Interviewer: The target is Surface-adhesin protein E-like domain-containing protein: MRKAVLMMLLAVASSSAAADWLWVGVRESTTTYFDFSTISRADNMAKLWKLIDYETSPAQNFTKPYKSHKERAEFDCEKRKMRHVALIFYSNNMGEGEAVFTENIPGAWTFHPAGSIDNFLLKIACGKE

The starting nanobody, numbered sequentially along its chain, is: QVQLQESGGGLVQAGGSLRLSCAASGRTFRIGISGWFRQAPGTEREFVAAIFVEKDVKYYADSVKGRFTISIDKAKNTVYLQMNSLKPEDTAVYYCAATVKEGPDESKLYWGQGTQVTVSS

The predicted pose of the binder on its target:
């Protein structure tokens, strides 16, 4: 009975976990994931959550180490620039563990080259160039 | 050095079907996201479909849902777009794109050169 219930719960968890973080690519001992279900659009703006996963904890000024961070990315679909509007740093990989630092102050708008992964995510989230 | 090559475009009557192919060649360790965009004259390039290869998760623009299907043959590193129930509004140059891991620590975005699809009424 308990093993069968556990197997059913694991199947549900496996199904829900499979939909959240989608592998995009790698750069310099980091892996980028994207949560496609979090795309939202309003007033020529688009937002999504992405996750940066670290192979080793980076050097940082925080009092606690981190192994991943989530970024709420905002895209200006007309001017084709992007910024973060939230950052959450986690003690474990894949956005797990303690949130060791949170920033809810938007960063500066930046332009990304047409061949960059971030520009590609902008096109998908905005549905256009 | 990765190259993407589209094929399968052409002229078709409204209601017809086409299958586009996008073959990746060169050093292709892993594909992350692949997708199709299209551009009609006087417009900007618009999103059509994407596939997140690891988990086989597919996403479509609203204008093509139920008519178009994206898929991948990982053994051939080839992404397909099956286009059914084609409309004159689907007339465009179709571009494939993919994020490709080409080394242990580097992924890059590549685009194909495009293939023309023309749907006559």
């Amino acid at each position: 009975m308990r093993k069968a219930v556990l197997m059913m719960l694991l199947a549900v968890a496996s199904s829900s976990a499979a939909a959240d973080w989608l592998w995009v690519g790698v750069r310099e001992s980091t892996t980028t994931y994207f949560d496609f279900s979090t795309i939202s659009r309003a007033d020529n703006m688009a937002k999504l959550w992405k996750l940066i996963d670290y192979e080793t904890s980076p050097a940082q000024n925080f009092t606690k180490p981190y192994k991943s961070h989530k970024e709420r990315a905002e895209f200006d679909c007309e001017k084709r620039k992007m910024r973060h509007v939230a950052l959450i740093f986690y003690s474990n990989n894949m956005g797990e563990g303690e949130a060791v630092f949170t920033e809810n102050i938007p960063g500066a708008w930046t332009f990304h080259p047409a061949g960059s992964i971030d520009n590609f995510l902008l096109k998908i989230a905005c549905g256009k160039e | 050095q990765v190259q993407l090559q589209e094929s399968g475009g052409g002229l078709v009557q409204a209601g017809g079907s086409l299958r586009l192919s996008c073959a990746a060649s060169g050093r292709t360790f892993r594909i992350g996201i692949s997708g199709w965009f299209r551009q009609a004259p006087g417009t900007e390039r618009e999103f059509v479909a994407a596939i997140f290869v690891e988990k086989d998760v597919k996403y479509y623009a609203d204008s093509v849902k139920g008519r178009f299907t994206i898929s991948i043959d990982k053994a051939k590193n080839t992404v397909y777009l099956q286009m059914n129930s084609l409309k004159p509004e689907d007339t465009a140059v179709y571009y494939c794109a993919a994020t490709v891991k080409e080394g242990p620590d580097e992924s890059k975005l590549y685009w194909g050169q495009g293939t023309q699809v023309t749907v006559s009424s």

Designer: All structures, and all verdicts on whether binding rises, falls or holds, are computed rather than measured.

Interviewer: Binder K55 hydrogen-bonds to the target's W21 backbone and touches L22, while binder T99 bonds to the target's V24 backbone and touches F120. What would you expect from K55A/T99W?

Designer: Much weaker predicted binding. No reliable docking emerges, so there are no contacts to show which substitution is responsible.

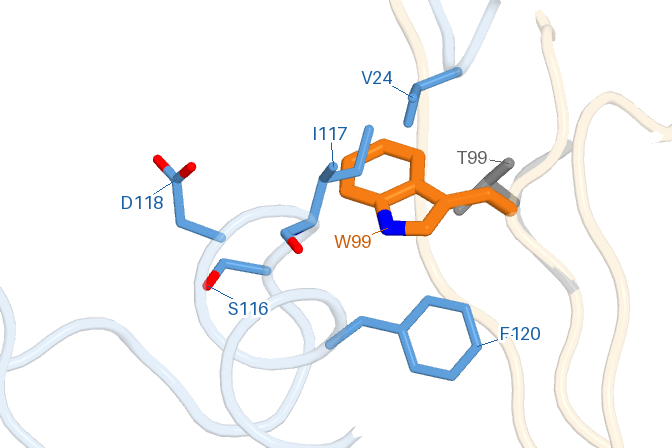
T99W, laid onto the earlier pose near target V24, I117 and F120, with the old side chain gray, the new one orange and target residues blue. Dashes in these pictures mark polar contacts in a single prediction; some don't hold up in repeat predictions, and the text doesn't count them.

Interviewer: Binder F52 lies against target L22, F34 and F36, and binder L109 against target G115 and F120. True or false: F52I/L109Y binds less tightly than the parent sequence.

Designer: True, by a large predicted margin, and its placement is uncertain. Either substitution could spoil a close hydrophobic fit.

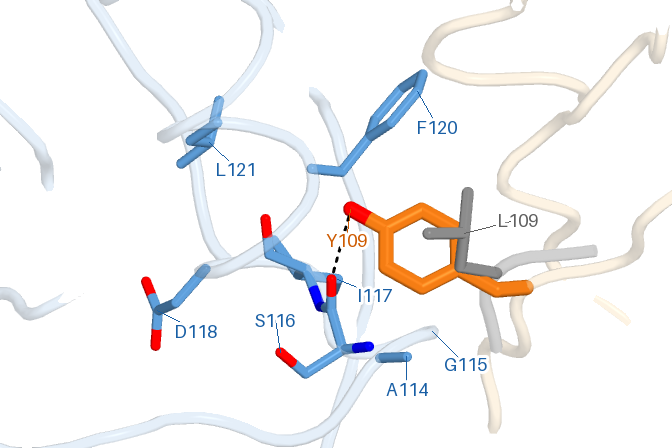
L109Y near target G115, I117 and F120.

Interviewer: Binder G32 only grazes target W23 and V24. Is G32P beneficial, detrimental or neutral?

Designer: Neutral in the prediction, so it is not kept. Proline rests against target W23 while binder R30 loses that contact, perhaps an even trade.

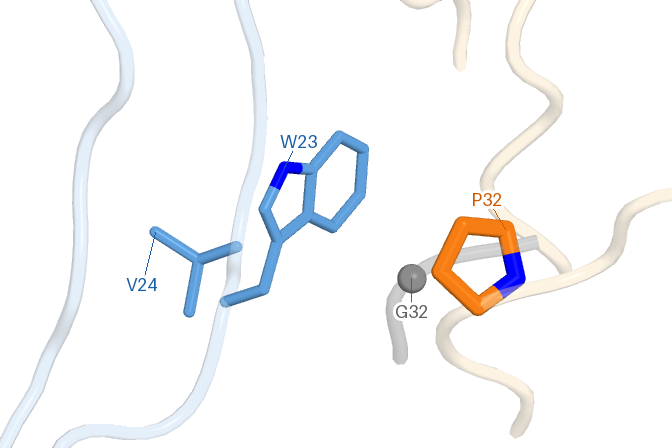
G32P beside target W23 and V24.

Interviewer: Binder T99 contacts target V24 and F120, and binder P104 brushes target V26. Any binding benefit from T99W/P104E?

Designer: None, it's a predicted liability. Tryptophan reaches target V24, G115, S116 and I117 but loses the backbone hydrogen bond, and the glutamate finds no stable partner. The binder shifts, possibly to accommodate the bulky ring, though either substitution could be costly.

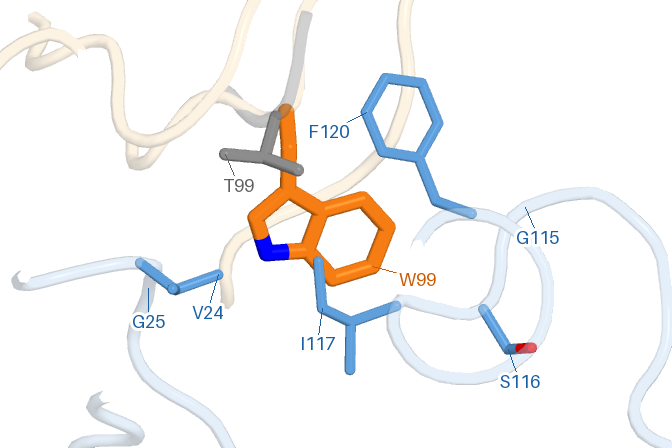
T99W among target V24, G115, S116 and I117.

Interviewer: What would you expect from K55I alone, replacing the lysine that meets target W21 and L22?

Designer: Expect far weaker binding, with no dependable bound arrangement. Isoleucine cannot donate lysine's side-chain hydrogen bond to the target's W21 backbone. Neither can the earlier alanine, which suggests that bond matters.

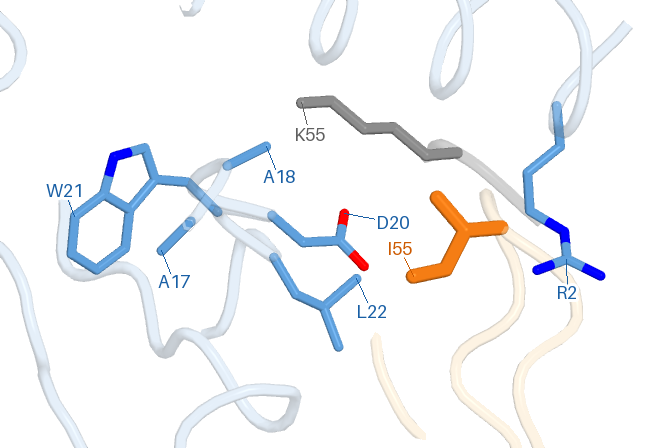
K55I near target D20, W21 and L22.

Interviewer: T99S trims a methyl group from the binder residue touching target V24 and F120. True or false: it binds less tightly.

Designer: True, as modelled. Serine keeps the hydrogen bond to target V24 but loses the F120 contact, so nonpolar contact probably counts here.

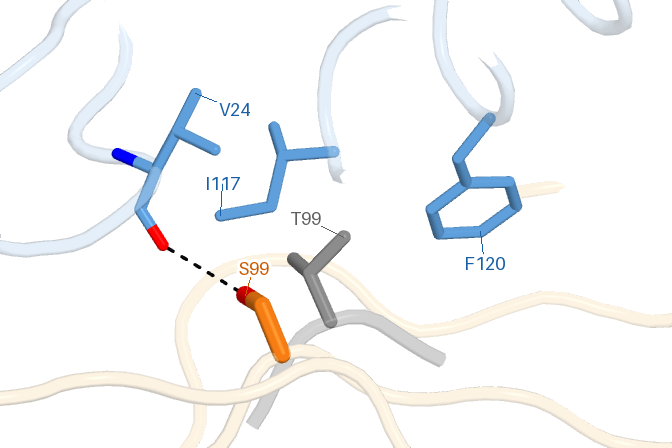
T99S with target V24, I117 and F120.

Interviewer: G32Y/L109D changes the glycine near target W23 and the leucine against target G115 and F120. Which label fits: beneficial, detrimental or neutral?

Designer: Strongly detrimental, by prediction. The binder shifts and the tyrosine makes no lasting contact. Aspartate touches target A114, hydrogen-bonds to N119 and forms a salt bridge with K123, but these may be poor compensation for leucine's cover of target F120.

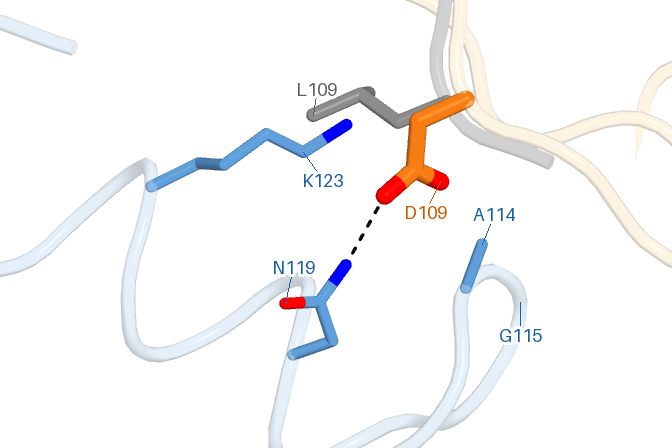
L109D near target A114, N119 and K123, with the old binder laid onto the new pose.

Interviewer: Any benefit from L109N alone, at that same spot against target G115 and F120?

Designer: No, a large predicted loss, with no trustworthy docking. Asparagine is close to leucine in size but polar, so this site appears to need a hydrophobic side chain. The losses in the aspartate and bulkier tyrosine pairs also fit a preference for leucine.

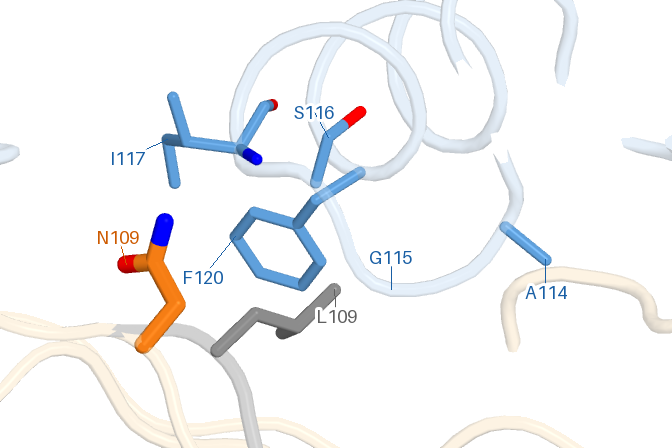
L109N near target G115, I117 and F120.

Interviewer: Binder R30 leans on target W23. What should we expect from R30E?

Designer: Roughly unchanged predicted binding. Glutamate holds no steady contact, suggesting that the arginine's is dispensable.

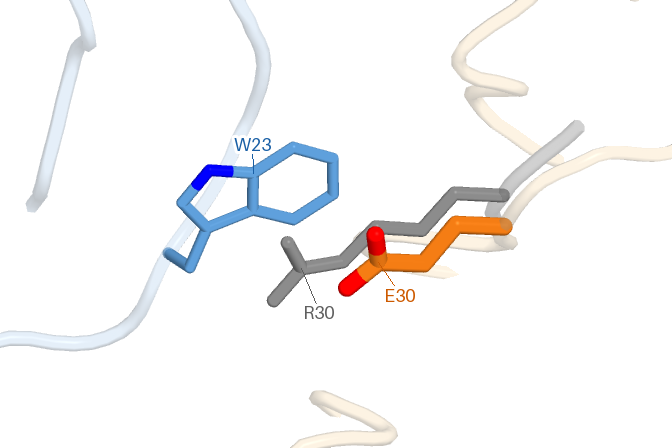
R30E near target W23.

Interviewer: Binder P104 and E106 both skim target V26. True or false: P104E/E106G weakens binding.

Designer: True, the prediction is weaker. The new glutamate has no stable partner, and glycine only brushes target V26 and R27. Removing proline and adding glycine may loosen the CDR3 loop, but the contacts don't settle it.

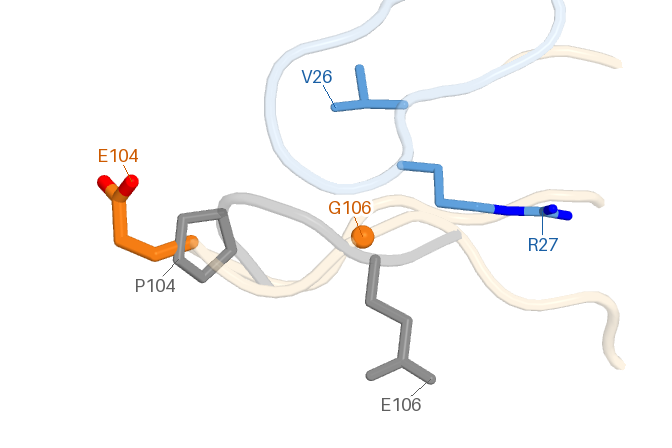
P104E/E106G near target V26 and R27.

Interviewer: R30S/E106D replaces the arginine on target W23 and the glutamate grazing target V26. Beneficial, detrimental or neutral?

Designer: Beneficial, as computed, and it replaces the starting design as the parent sequence. Serine makes no steady contact, and aspartate still only grazes target V26. Elsewhere, binder I33, A50 and Y59 gain contacts with target W23, I124 and K128, respectively. The binder may settle better, though neither substitution can take sole credit. Binder R45 loses its salt bridge to target E129, as it also does in neutral and weaker variants, so that bridge seems not to be decisive.

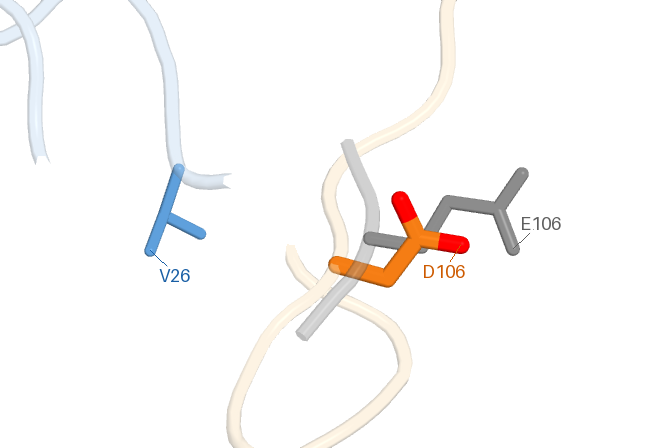
E106D beside target V26.

Interviewer: Now binder G32 brushes target W23, and binder F52 sits against target L22 and F36. Any benefit from G32V/F52Y?

Designer: None, it's a major predicted liability. Valine meets target W23. Tyrosine keeps target L22 and bonds to the W23 backbone but loses F36, and binder S107 loses its backbone pairing with target V26. Either the added hydroxyl or the bulk replacing glycine might disturb the fit.

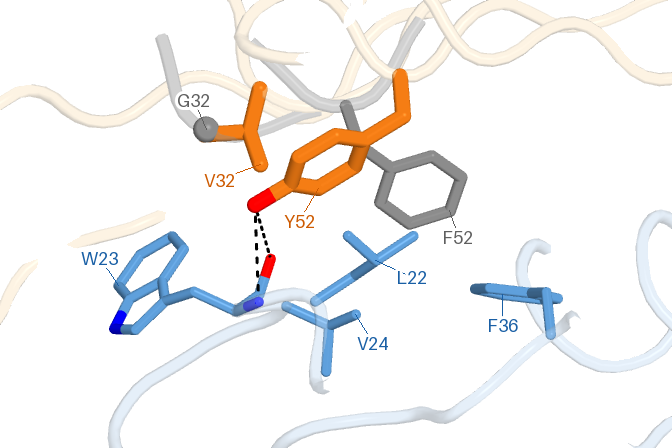
G32V/F52Y with target L22, W23 and F36.

Interviewer: In this parent sequence, binder T99 makes only glancing contact with target W23 and F120. What would you expect from T99L?

Designer: Expect stronger binding, and the substitution is carried forward. Leucine nestles against target W23 and I117, probably filling a hydrophobic space that threonine and serine underfill and tryptophan may crowd.

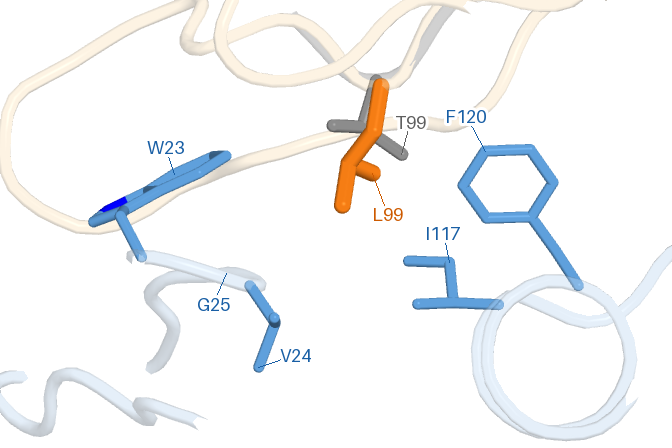
T99L among target W23, I117 and F120.

Interviewer: Binder P104 still just skims target V26. True or false: P104R binds less tightly than the parent sequence.

Designer: False, predicted binding is about equal, so proline stays. Arginine only brushes target V26 and E55, apparently too lightly to matter, although binder D105 gains a hydrogen bond to target S29.

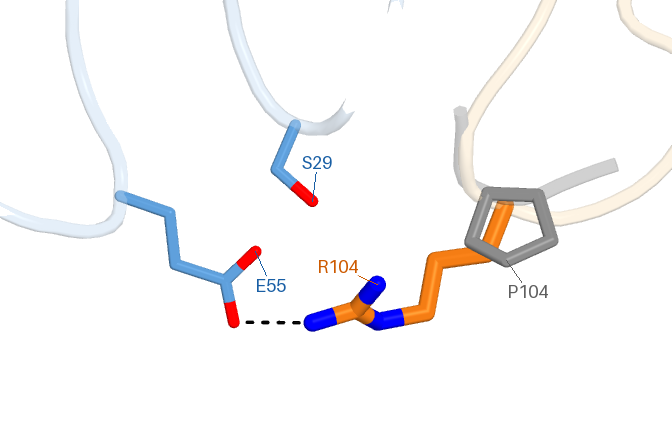
P104R near target S29 and E55.

Interviewer: Binder L99 rests on target W23 and I117. How would you label L99K?

Designer: Severely detrimental in the prediction. Lysine touches target W23 and V24 and bonds to the V24 backbone, but leaves I117. Binder E44 also loses its salt bridge to target K123. A charge in this nonpolar space likely costs more than the hydrogen bond repays.

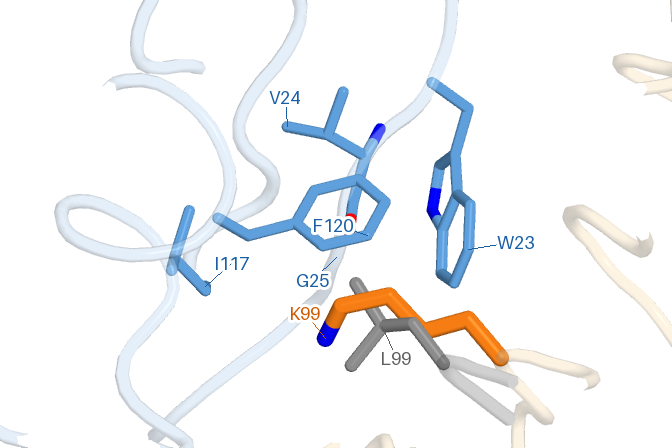
L99K among target W23, V24 and I117.

Interviewer: Binder S107 touches target W23 and hydrogen-bonds to the V26 backbone through both its own backbone and its hydroxyl. Any benefit from L99T/S107G, which also replaces the leucine on target W23 and I117?

Designer: No, predicted binding falls steeply. Threonine keeps target I117 but loses W23, while glycine only grazes target V26, R27 and I117, without those hydrogen bonds. Reversing the leucine gain probably hurts, and the loop may also lose an anchor.

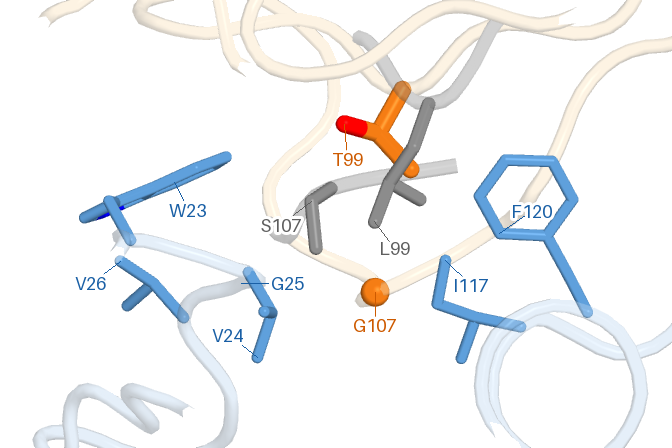
L99T/S107G with target W23, V26 and I117.

Interviewer: Which design comes out best overall?

Designer: The one carrying R30S/T99L/E106D, with a confidently modelled interface and far better predicted binding than the start: QVQLQESGGGLVQAGGSLRLSCAASGRTFSIGISGWFRQAPGTEREFVAAIFVEKDVKYYADSVKGRFTISIDKAKNTVYLQMNSLKPEDTAVYYCAALVKEGPDDSKLYWGQGTQVTVSS

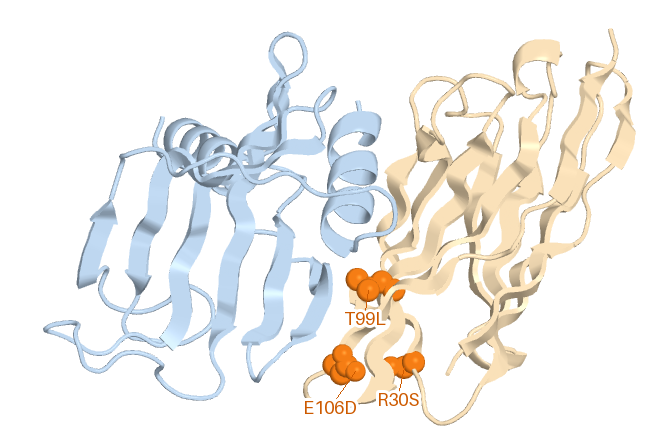
The whole final complex, with the target pale blue, the binder pale orange and the R30S/T99L/E106D side chains as orange spheres.

Interviewer: What does this target want from a binder?

Designer: The predictions favor hydrophobic cover of target W23, I117 and F120, with leucines at binder positions 99 and 109. Binder I33, F37, A97 and W111 also surround target F120, and binder F47 and A50 cover target I124, though those positions are untested. Binder F52, V57 and Y59 cover the patch formed by target L22 and F36.

They also favor hydrogen bonds to the target's backbone, from binder K55 to target W21 and from binder S107 to target V26, although S107, like F52, is changed only in pairs. Binder S30 and D106 help as a pair despite little direct contact.

Avoid lysine, serine and probably tryptophan at binder position 99, polar replacements at 109, and nonpolar replacements at 55. A new hydrogen bond or salt bridge is not expected to make up for lost hydrophobic fit on this surface.